An antibody Fv against a HicA family toxin

The Fv covered a surface made mostly of loops on its target, a bacterial HicA family toxin from a type II toxin-antitoxin system. Three stretches formed the site, each with a proline, bordered by short pieces of helix and strand. Every structure and every change in binding described here was predicted, and none was measured.

Target sequence: MPKDFYPELSRLLREAGWGPVSGGKGSHEKWRHPDQAHALLVPRSKSRHTANGILKQAGLPKTF

Starting Fv: VH: QVQLVQSGAEVKKPGSSVKVSCKASGGTFSIRFISWVRQAPGQGLEYLGWILPGDDFTKYNEKFKGRVTITADKSTSTAYMELSSLRSEDTAVYYCARSDSDEYYGKGLVYWGQGTMVTVSS VL: DVVMTQSPLSLPVTLGQPASISCRSSQSALMRNGDTQLYWFQQRPGQSPRRLIYKASNRDSGVPDRFSGSGSGTDFTLKISRVEAEDVGVYYCMQSRGGLRTFGQGTKLEIK

Folding the sequences together gives this model.
């Protein structure tokens, strides 16, 4: 069982056109997409629930 | 008020490369996506790719895989598109285009450069 | 890849009459946040493209109200209620899901 969902989450976000940008806060990264007005605040997540929540915010299917 | 000013027309031989510049003014350069689009004579618009300059965050149209490189120089507020291994089919007007300055309303291709004609001929 | 198909490709119109341009996307342009990533552009002869409509139905600033966009999912329409001489040019639809942008073939509008 993977203990860290961040690597696969990052891969899925990048495939969909998201990428990390400057301006994150604390343990959270800021991610941007050229066609989305909203940024994502991506924590280093160890939980399936949090990773799926980020995918939802990105407009992507639940994967985990 | 965003302005995008592109470099002048170029005539190139097949097999060579071309690098088109796009100098942006208005708004913060590093946080706004810049896109490249081309148009062959009498043809439609074709998307090449984009960059977010502050993070060198790029994505390319797979049709141009390995031939297109998009870069940015933050110190001069200038984006570049380089196309290598040129063919006659690459003869086109090349445009840069930029998103709106507002992060909540940031949508691509609002502001367009004047276009740069690249002619590939022997 | 998402394929955008426009019809007609050539559209001769009598001055003052309505015009309608169709655009079909091979995949839905609807995002899970409810936004539709479908855009319309006008390119007048010898000019850079100009965005007219964003998110299927919203006119950009300075675009005359005779232009309207509609549709959902995969089928979209640009309408011009009364064509004027300055409307001559080529009209493109575009989708932008996933950051990869795909244009339709273009519709050339001419006054007949």
């Amino acid at each position: 069982m993977p203990k860290d969902f961040y690597p696969e989450l990052s891969r899925l976000l990048r495939e969909a056109g998201w990428g990390p940008v400057s301006g994150g806060k604390g343990s959270h990264e800021k991610w941007r997409h050229p066609d989305q007005a909203h940024a994502l605040l991506v924590p280093r997540s160890k939980s399936r629930h949090t990773a799926n929540g980020i995918l939802k915010q990105a407009g992507l299917p639940k994967t985990f | 008020q965003v302005q995008l000013v592109q470099s002048g027309a170029e005539v190139k031989k097949p097999g060579s490369s071309v690098k088109v510049s796009c100098k942006a003014s208005g708004g913060t350069f590093s946080i706004r996506f810049i896109s490249w689009v081309r148009q062959a004579p009498g043809q439609g618009l074709e998307y090449l790719g984009w960059i977010l300059p502050g993070d060198d965050f790029t994505k390319y149209n797979e049709k141009f895989k390995g031939r297109v490189t998009i870069t940015a120089d933050k110190s001069t507020s200038t984006a570049y598109m380089e196309l290598s291994s040129l063919r006659s089919e690459d003869t086109a007007v090349y445009y840069c285009a930029r998103s709106d300055s507002d992060e909540y309303y940031g949508k691509g291709l609002v502001y367009w450069g004047q276009g740069t004609m690249v002619t590939v001929s022997s | 890849d998402v394929v955008m198909t426009q019809s007609p490709l050539s559209l001769p119109v009598t001055l003052g009459q309505p015009a309608s341009i169709s655009c079909r996307s091979s995949q839905s342009a609807l995002m899970r946040n409810g936004d539709t990533q479908l855009y319309w552009f006008q390119q007048r002869p010898g000019q850079s493209p100009r965005r007219l409509i964003y998110k299927a139905s919203n006119r950009d600033s300075g675009v005359p109200d005779r232009f309207s966009g509609s549709g959902s999912g995969t089928d979209f329409t640009l309408k011009i209620s009364r064509v004027e001489a300055e409307d001559v040019g080529v009209y493109y639809c575009m989708q932008s899901r996933g950051g990869l942008r795909t244009f339709g073939q273009g519709t050339k509008l001419e006054i007949k």

Numbering runs sequentially along each chain, without an antibody scheme. At the start, heavy F33 lay against target H33 and P34, heavy W50 against target G17 and P34, and light Q37, S96 and R101 made polar contacts with target D35. Other CDR-H2 residues followed the target from E15 to S22, while CDR-L1 reached target G59 to P61. Each trial was made from the best design so far, the incumbent, and compared with it.

1. Heavy F33->K / heavy Y104->D replaced a ring resting on target H33 and P34 and another that grazed target A37 and H38. The variant ranked far worse than the start. It could not be placed with confidence, so no new contacts could be read. Trading aromatic surface for charge beside a proline was a plausible cost, though either mutation could have been responsible.

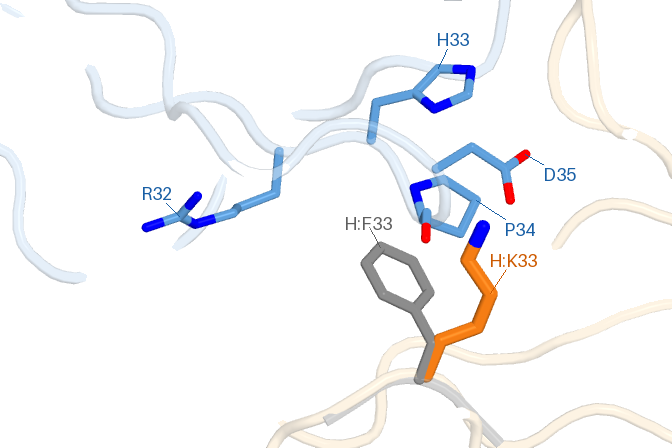
Heavy F33->K laid onto the earlier pose, with the old side chain gray, the new one orange and target R32, H33, P34 and D35 blue. Here and below, any dashes link polar atoms that lie close in one sampled model; the description keeps to bonds found in a majority of the models.

2. In heavy L52->E / light R32->Q, the leucine had touched target V21, and the arginine had lain along target G59, L60 and P61, hydrogen bonding to the L60 backbone. Predicted affinity decreased sharply, and no reliable pose emerged. Glutamate probably suited the valine poorly, and glutamine may have covered less of the nonpolar loop.

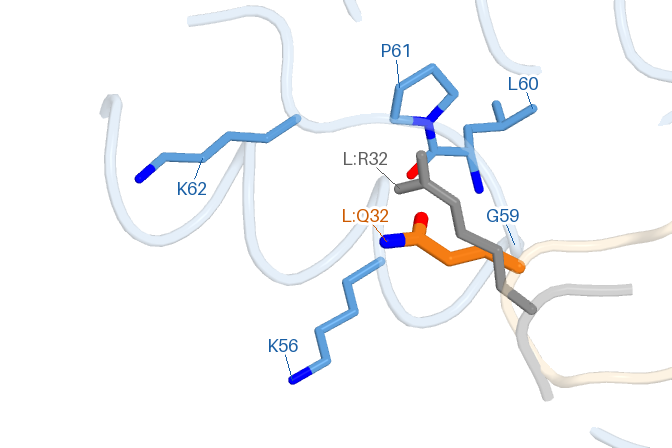
Light R32->Q with target K56, G59, L60, P61 and K62.

3. Next came heavy D55->L / heavy K59->I / light G98->S. The aspartate had contacted target V21 and bonded to the S22 backbone, the lysine had bonded to the backbone of target E15, and the glycine had brushed target A16, G17 and H33. By the model, this variant was less likely to bind. Its placement was uncertain, but neither aliphatic side chain could have supplied those hydrogen bonds, which may explain the loss.

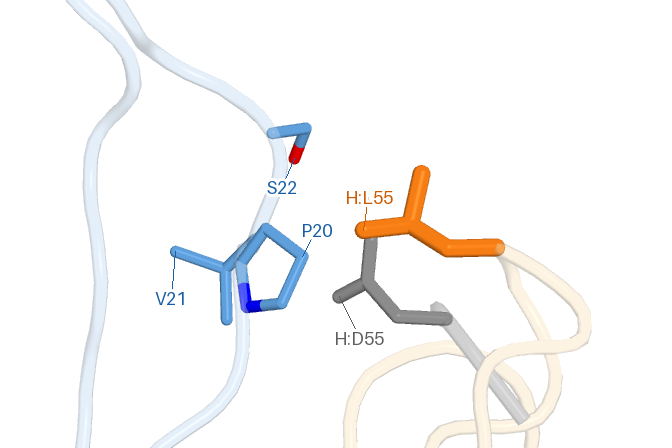
Heavy D55->L with target P20, V21 and S22.

4. Heavy G106->R / light G98->N gave side chains to two glycines, the first just reaching target P34 and Q36, the second skimming target A16, G17 and H33. The pair ranked better and became the incumbent. Light N98 settled against target A16, heavy R106 found no lasting partner, and heavy W50 lost target G17. The asparagine may have filled spare room, although an indirect effect of the arginine could not be excluded.

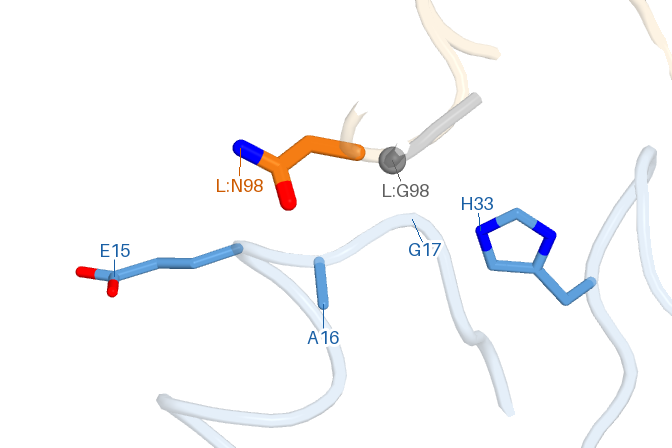
Light G98->N with target E15, A16, G17 and H33.

5. This trial combined heavy F33->L / heavy R106->Y / light R32->Y. Heavy F33 had covered target R32, H33 and P34, heavy R106 had no stable contact, and light R32 had rested on target G59 and P61. The result was much less likely to bind, by the model. Heavy Y106 reached target D35, and light Y32 covered target G59 to P61 with a backbone hydrogen bond to G59, but heavy L33 kept only target P34. CDR-H2 gained contact with target R32 while losing W18 and the bond to E15. Reduced coverage at heavy 33 was a likely contributor.

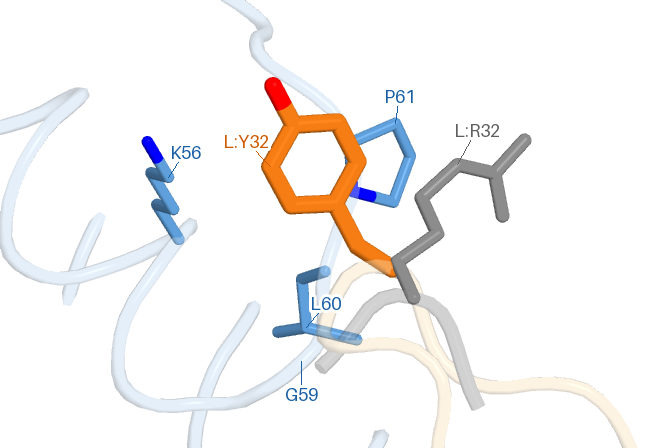
Light R32->Y with target K56, G59, L60 and P61.

6. Heavy L52->H / light R32->I altered a leucine in marginal contact with target V21 and R32, and the arginine on target G59 and P61. The variant ranked far below the incumbent and had no dependable pose. Histidine may have been too polar, or the beta-branched isoleucine poorly shaped for the loop, but there were no contacts to decide between them.

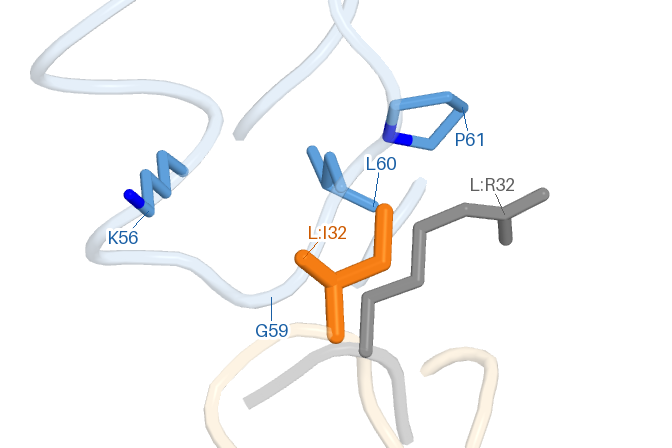
Light R32->I with target K56, G59, L60 and P61.

7. The mutations were heavy K107->T / light M31->R / light R32->F. The lysine had no steady partner, the methionine had grazed target Q36, A58 and G59, and the arginine had lain on target G59 and P61. Predicted affinity increased, and all three were carried forward. Heavy T107 met target D35, Q36 and A37, while light R31 only brushed target G59. Light F32 sat on target L60 and P61, its backbone bonded to that of G59. A ring against leucine and proline makes chemical sense, but the threonine's new packing could have mattered as much.

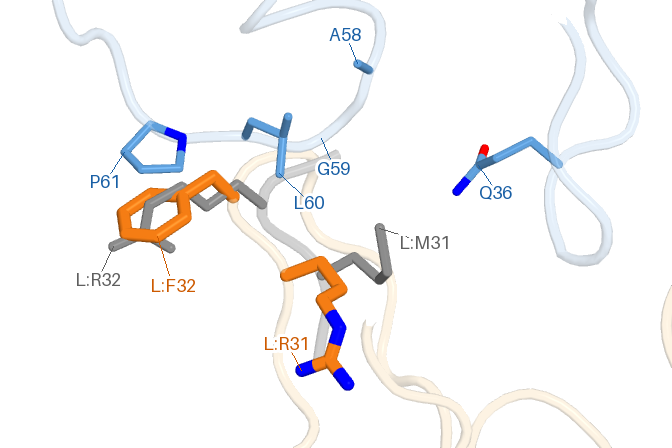
Light R32->F / light M31->R with target Q36, A58, G59, L60 and P61.

8. Heavy F33->W / heavy D55->Y / heavy F57->M changed the ring on target R32 to P34, the aspartate touching target V21 and bonded to S22, and the ring on target W18 and G19. This design ranked worse. Heavy W33 kept the same partners, and light R31 gained packing on target G59. Heavy Y55 still bonded to target S22, though no longer to its backbone, and heavy M57 retained only target G19. The visible losses pointed to CDR-H2, without clearing the tryptophan.

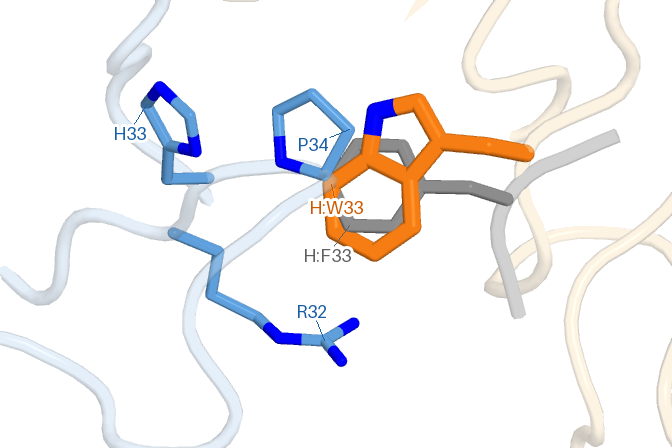
Heavy F33->W with target R32, H33 and P34.

9. Heavy F33->L / light F32->Y exchanged two phenylalanines, one on target R32 to P34, the other on target L60 and P61 with a backbone bond to G59. A large decrease in predicted affinity followed. The pose shifted, heavy L33 held only target P34, and light Y32 kept its packing without the bond. Heavy D55 traded the backbone of target S22 for salt bridges to target K30 and R32, and heavy F57 lost target W18. Leucine again seemed too small, but it had been paired with the same tyrosine in trial 5, so their effects remained entangled.

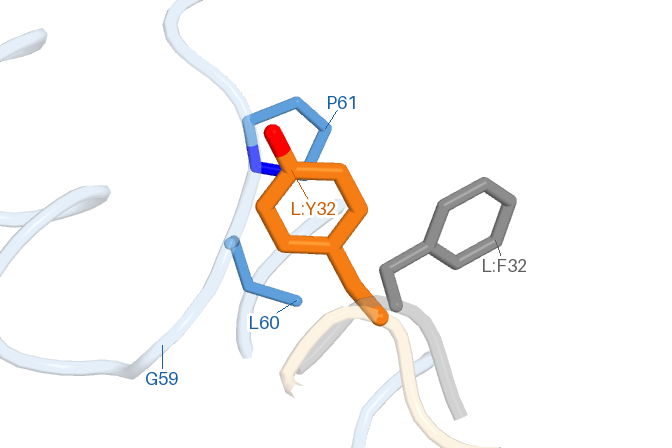
Light F32->Y with target G59, L60 and P61, the old binder laid onto the new pose.

10. Light S96->Y / light N98->M replaced a serine hydrogen bonded to target D35 and the asparagine against target A16. By the model, binding became far less likely. No convincing pose was found. Tyrosine was probably too bulky to stand in for serine beside the aspartate, and the methionine's share was unknown.

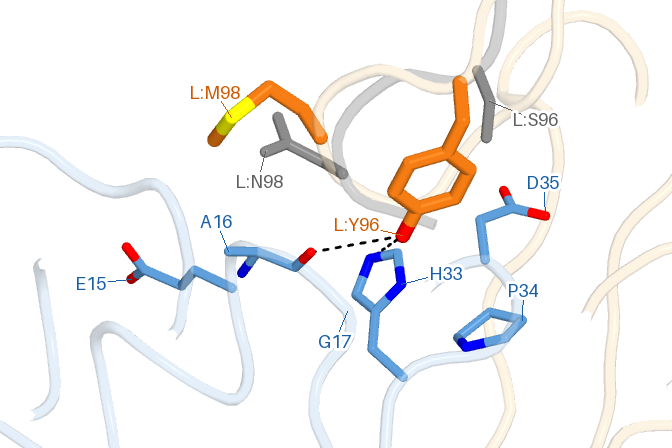
Light S96->Y / light N98->M with target E15 to G17 and H33 to D35.

11. Heavy L52->I / heavy S101->L involved two glancing contacts, the leucine's with target V21 and R32 and the serine's with target R32 and A37. The variant ranked worse than the incumbent. Heavy I52 packed against target V21, while heavy L101 remained peripheral. Elsewhere, backbone hydrogen bonds from heavy I31 to target R32 and from light F32 to target G59 disappeared, suggesting that the new shapes disturbed the fit of other loops.

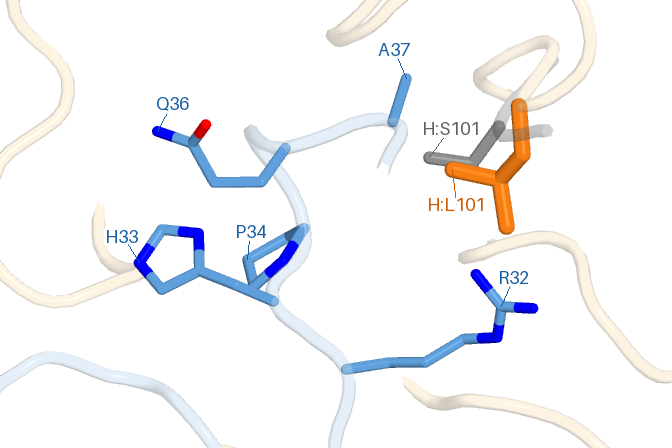
Heavy S101->L with target R32, H33, P34, Q36 and A37.

12. In CDR-H3, heavy G108->V / heavy L109->K changed a glycine that scarcely reached target P34 and a leucine with no persistent contact. The model made this design more likely to bind, and it became the incumbent. Heavy V108 lay against target Q36 and A37, while heavy K109 had no steady partner. Heavy I31, W50 and L52 gained packing on target V21, G17 and G19, respectively. Heavy I31 lost its bond to target R32, and heavy D55 left target V21 and the S22 backbone. Added packing plausibly outweighed these losses, though the valine was never tried alone.

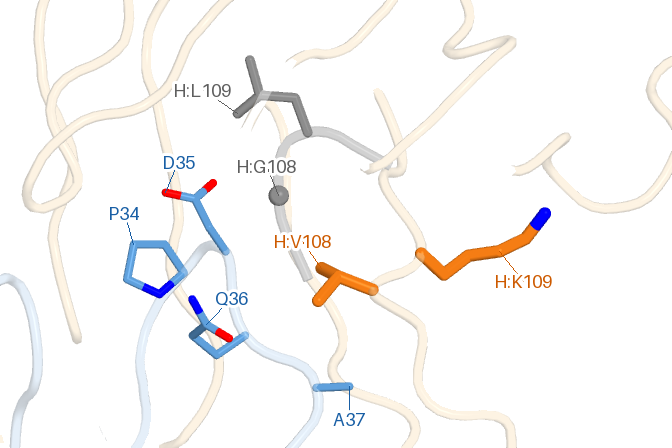
Heavy G108->V / heavy L109->K with target P34 to A37, the old binder laid onto the new pose.

13. Heavy I31->L / light R101->L replaced the isoleucine on target V21 and an arginine that formed a salt bridge with target D35 and bonded to the P34 backbone. Predicted affinity decreased. Heavy L31 still met target V21, but light L101 hardly reached target D35, and heavy F57 lost target G17. Removing the aspartate's charged partner seemed the likelier cause.

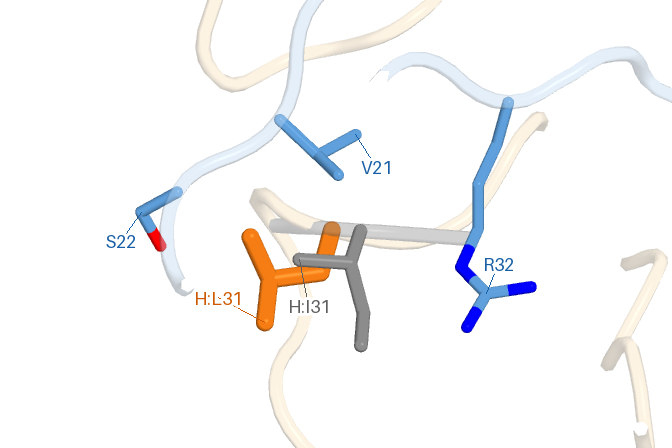
Heavy I31->L with target V21, S22 and R32.

14. In heavy V108->S / light N33->D, the valine had rested on target Q36 and A37 and the asparagine on target G59. The ranking was essentially unchanged, and the incumbent stayed. Heavy S108 made no lasting contact, light D33 kept target G59, and heavy R106 replaced heavy E103 against target H38. New contacts from heavy I31 to target R32 and from light R31 to the backbone of target A58 may have offset the missing valine.

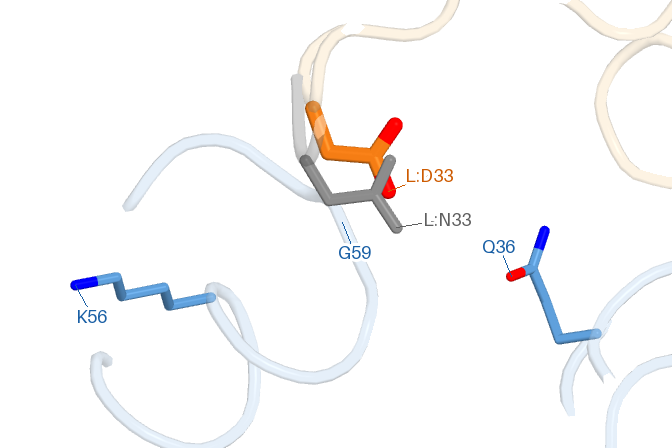
Light N33->D with target Q36, K56 and G59.

15. Heavy L52->Y / heavy E103->M / light R101->V changed the leucine on target G19 and V21, the glutamate on target H38, and the arginine holding target P34 and D35. The variant ranked far worse. It could not be positioned reliably, so the cause remained open, but valine could not have kept the salt bridge and tyrosine may have crowded target V21.

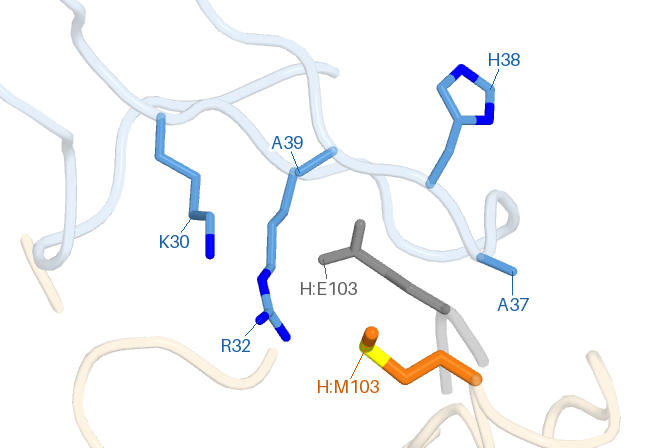
Heavy E103->M laid onto the earlier pose, with target K30, R32, A37, H38 and A39.

The best design was that of trial 12: VH: QVQLVQSGAEVKKPGSSVKVSCKASGGTFSIRFISWVRQAPGQGLEYLGWILPGDDFTKYNEKFKGRVTITADKSTSTAYMELSSLRSEDTAVYYCARSDSDEYYRTVKVYWGQGTMVTVSS VL: DVVMTQSPLSLPVTLGQPASISCRSSQSALRFNGDTQLYWFQQRPGQSPRRLIYKASNRDSGVPDRFSGSGSGTDFTLKISRVEAEDVGVYYCMQSRNGLRTFGQGTKLEIK

It carried heavy G106->R / K107->T / G108->V / L109->K and light M31->R / R32->F / G98->N. It ranked far better than the start, and its interface was predicted with moderate confidence.

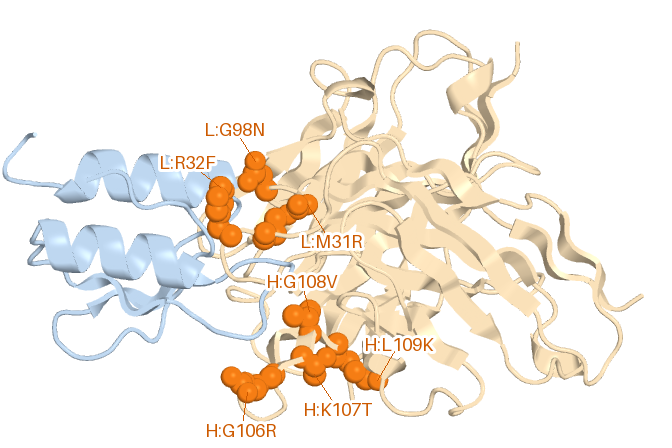
The final complex, with the target pale blue, the binder pale orange and side chains that differ from the start as orange spheres.

The predictions favored a binder that held the target's R32 to A37 stretch through both packing and polar contacts. That meant phenylalanine at heavy 33 over target R32, H33 and P34, with the unvaried heavy W50 also on the proline, and a small hydrogen bonding serine at light 96 and an arginine at light 101 for target D35. On the flanks they favored phenylalanine at light 32 against target L60 and P61, asparagine at light 98 against target A16, and the original CDR-H2. There, nonpolar heavy L52 and F57 covered the target around G19, heavy K59 bonded to the backbone of target E15, and heavy D55 ended in a salt bridge with target R14. Modest side chains in CDR-H3 that reached target Q36 and A37 accompanied gains, though valine at heavy 108 appeared replaceable.

The predictions disfavored combinations that replaced heavy F33 or L52, stripped polar groups from CDR-H2, or took away the partners of target D35. Glutamine, isoleucine and tyrosine at light 32 appeared only in designs that ranked far worse. Since every trial changed several residues, these preferences were better supported as combinations than as single mutations.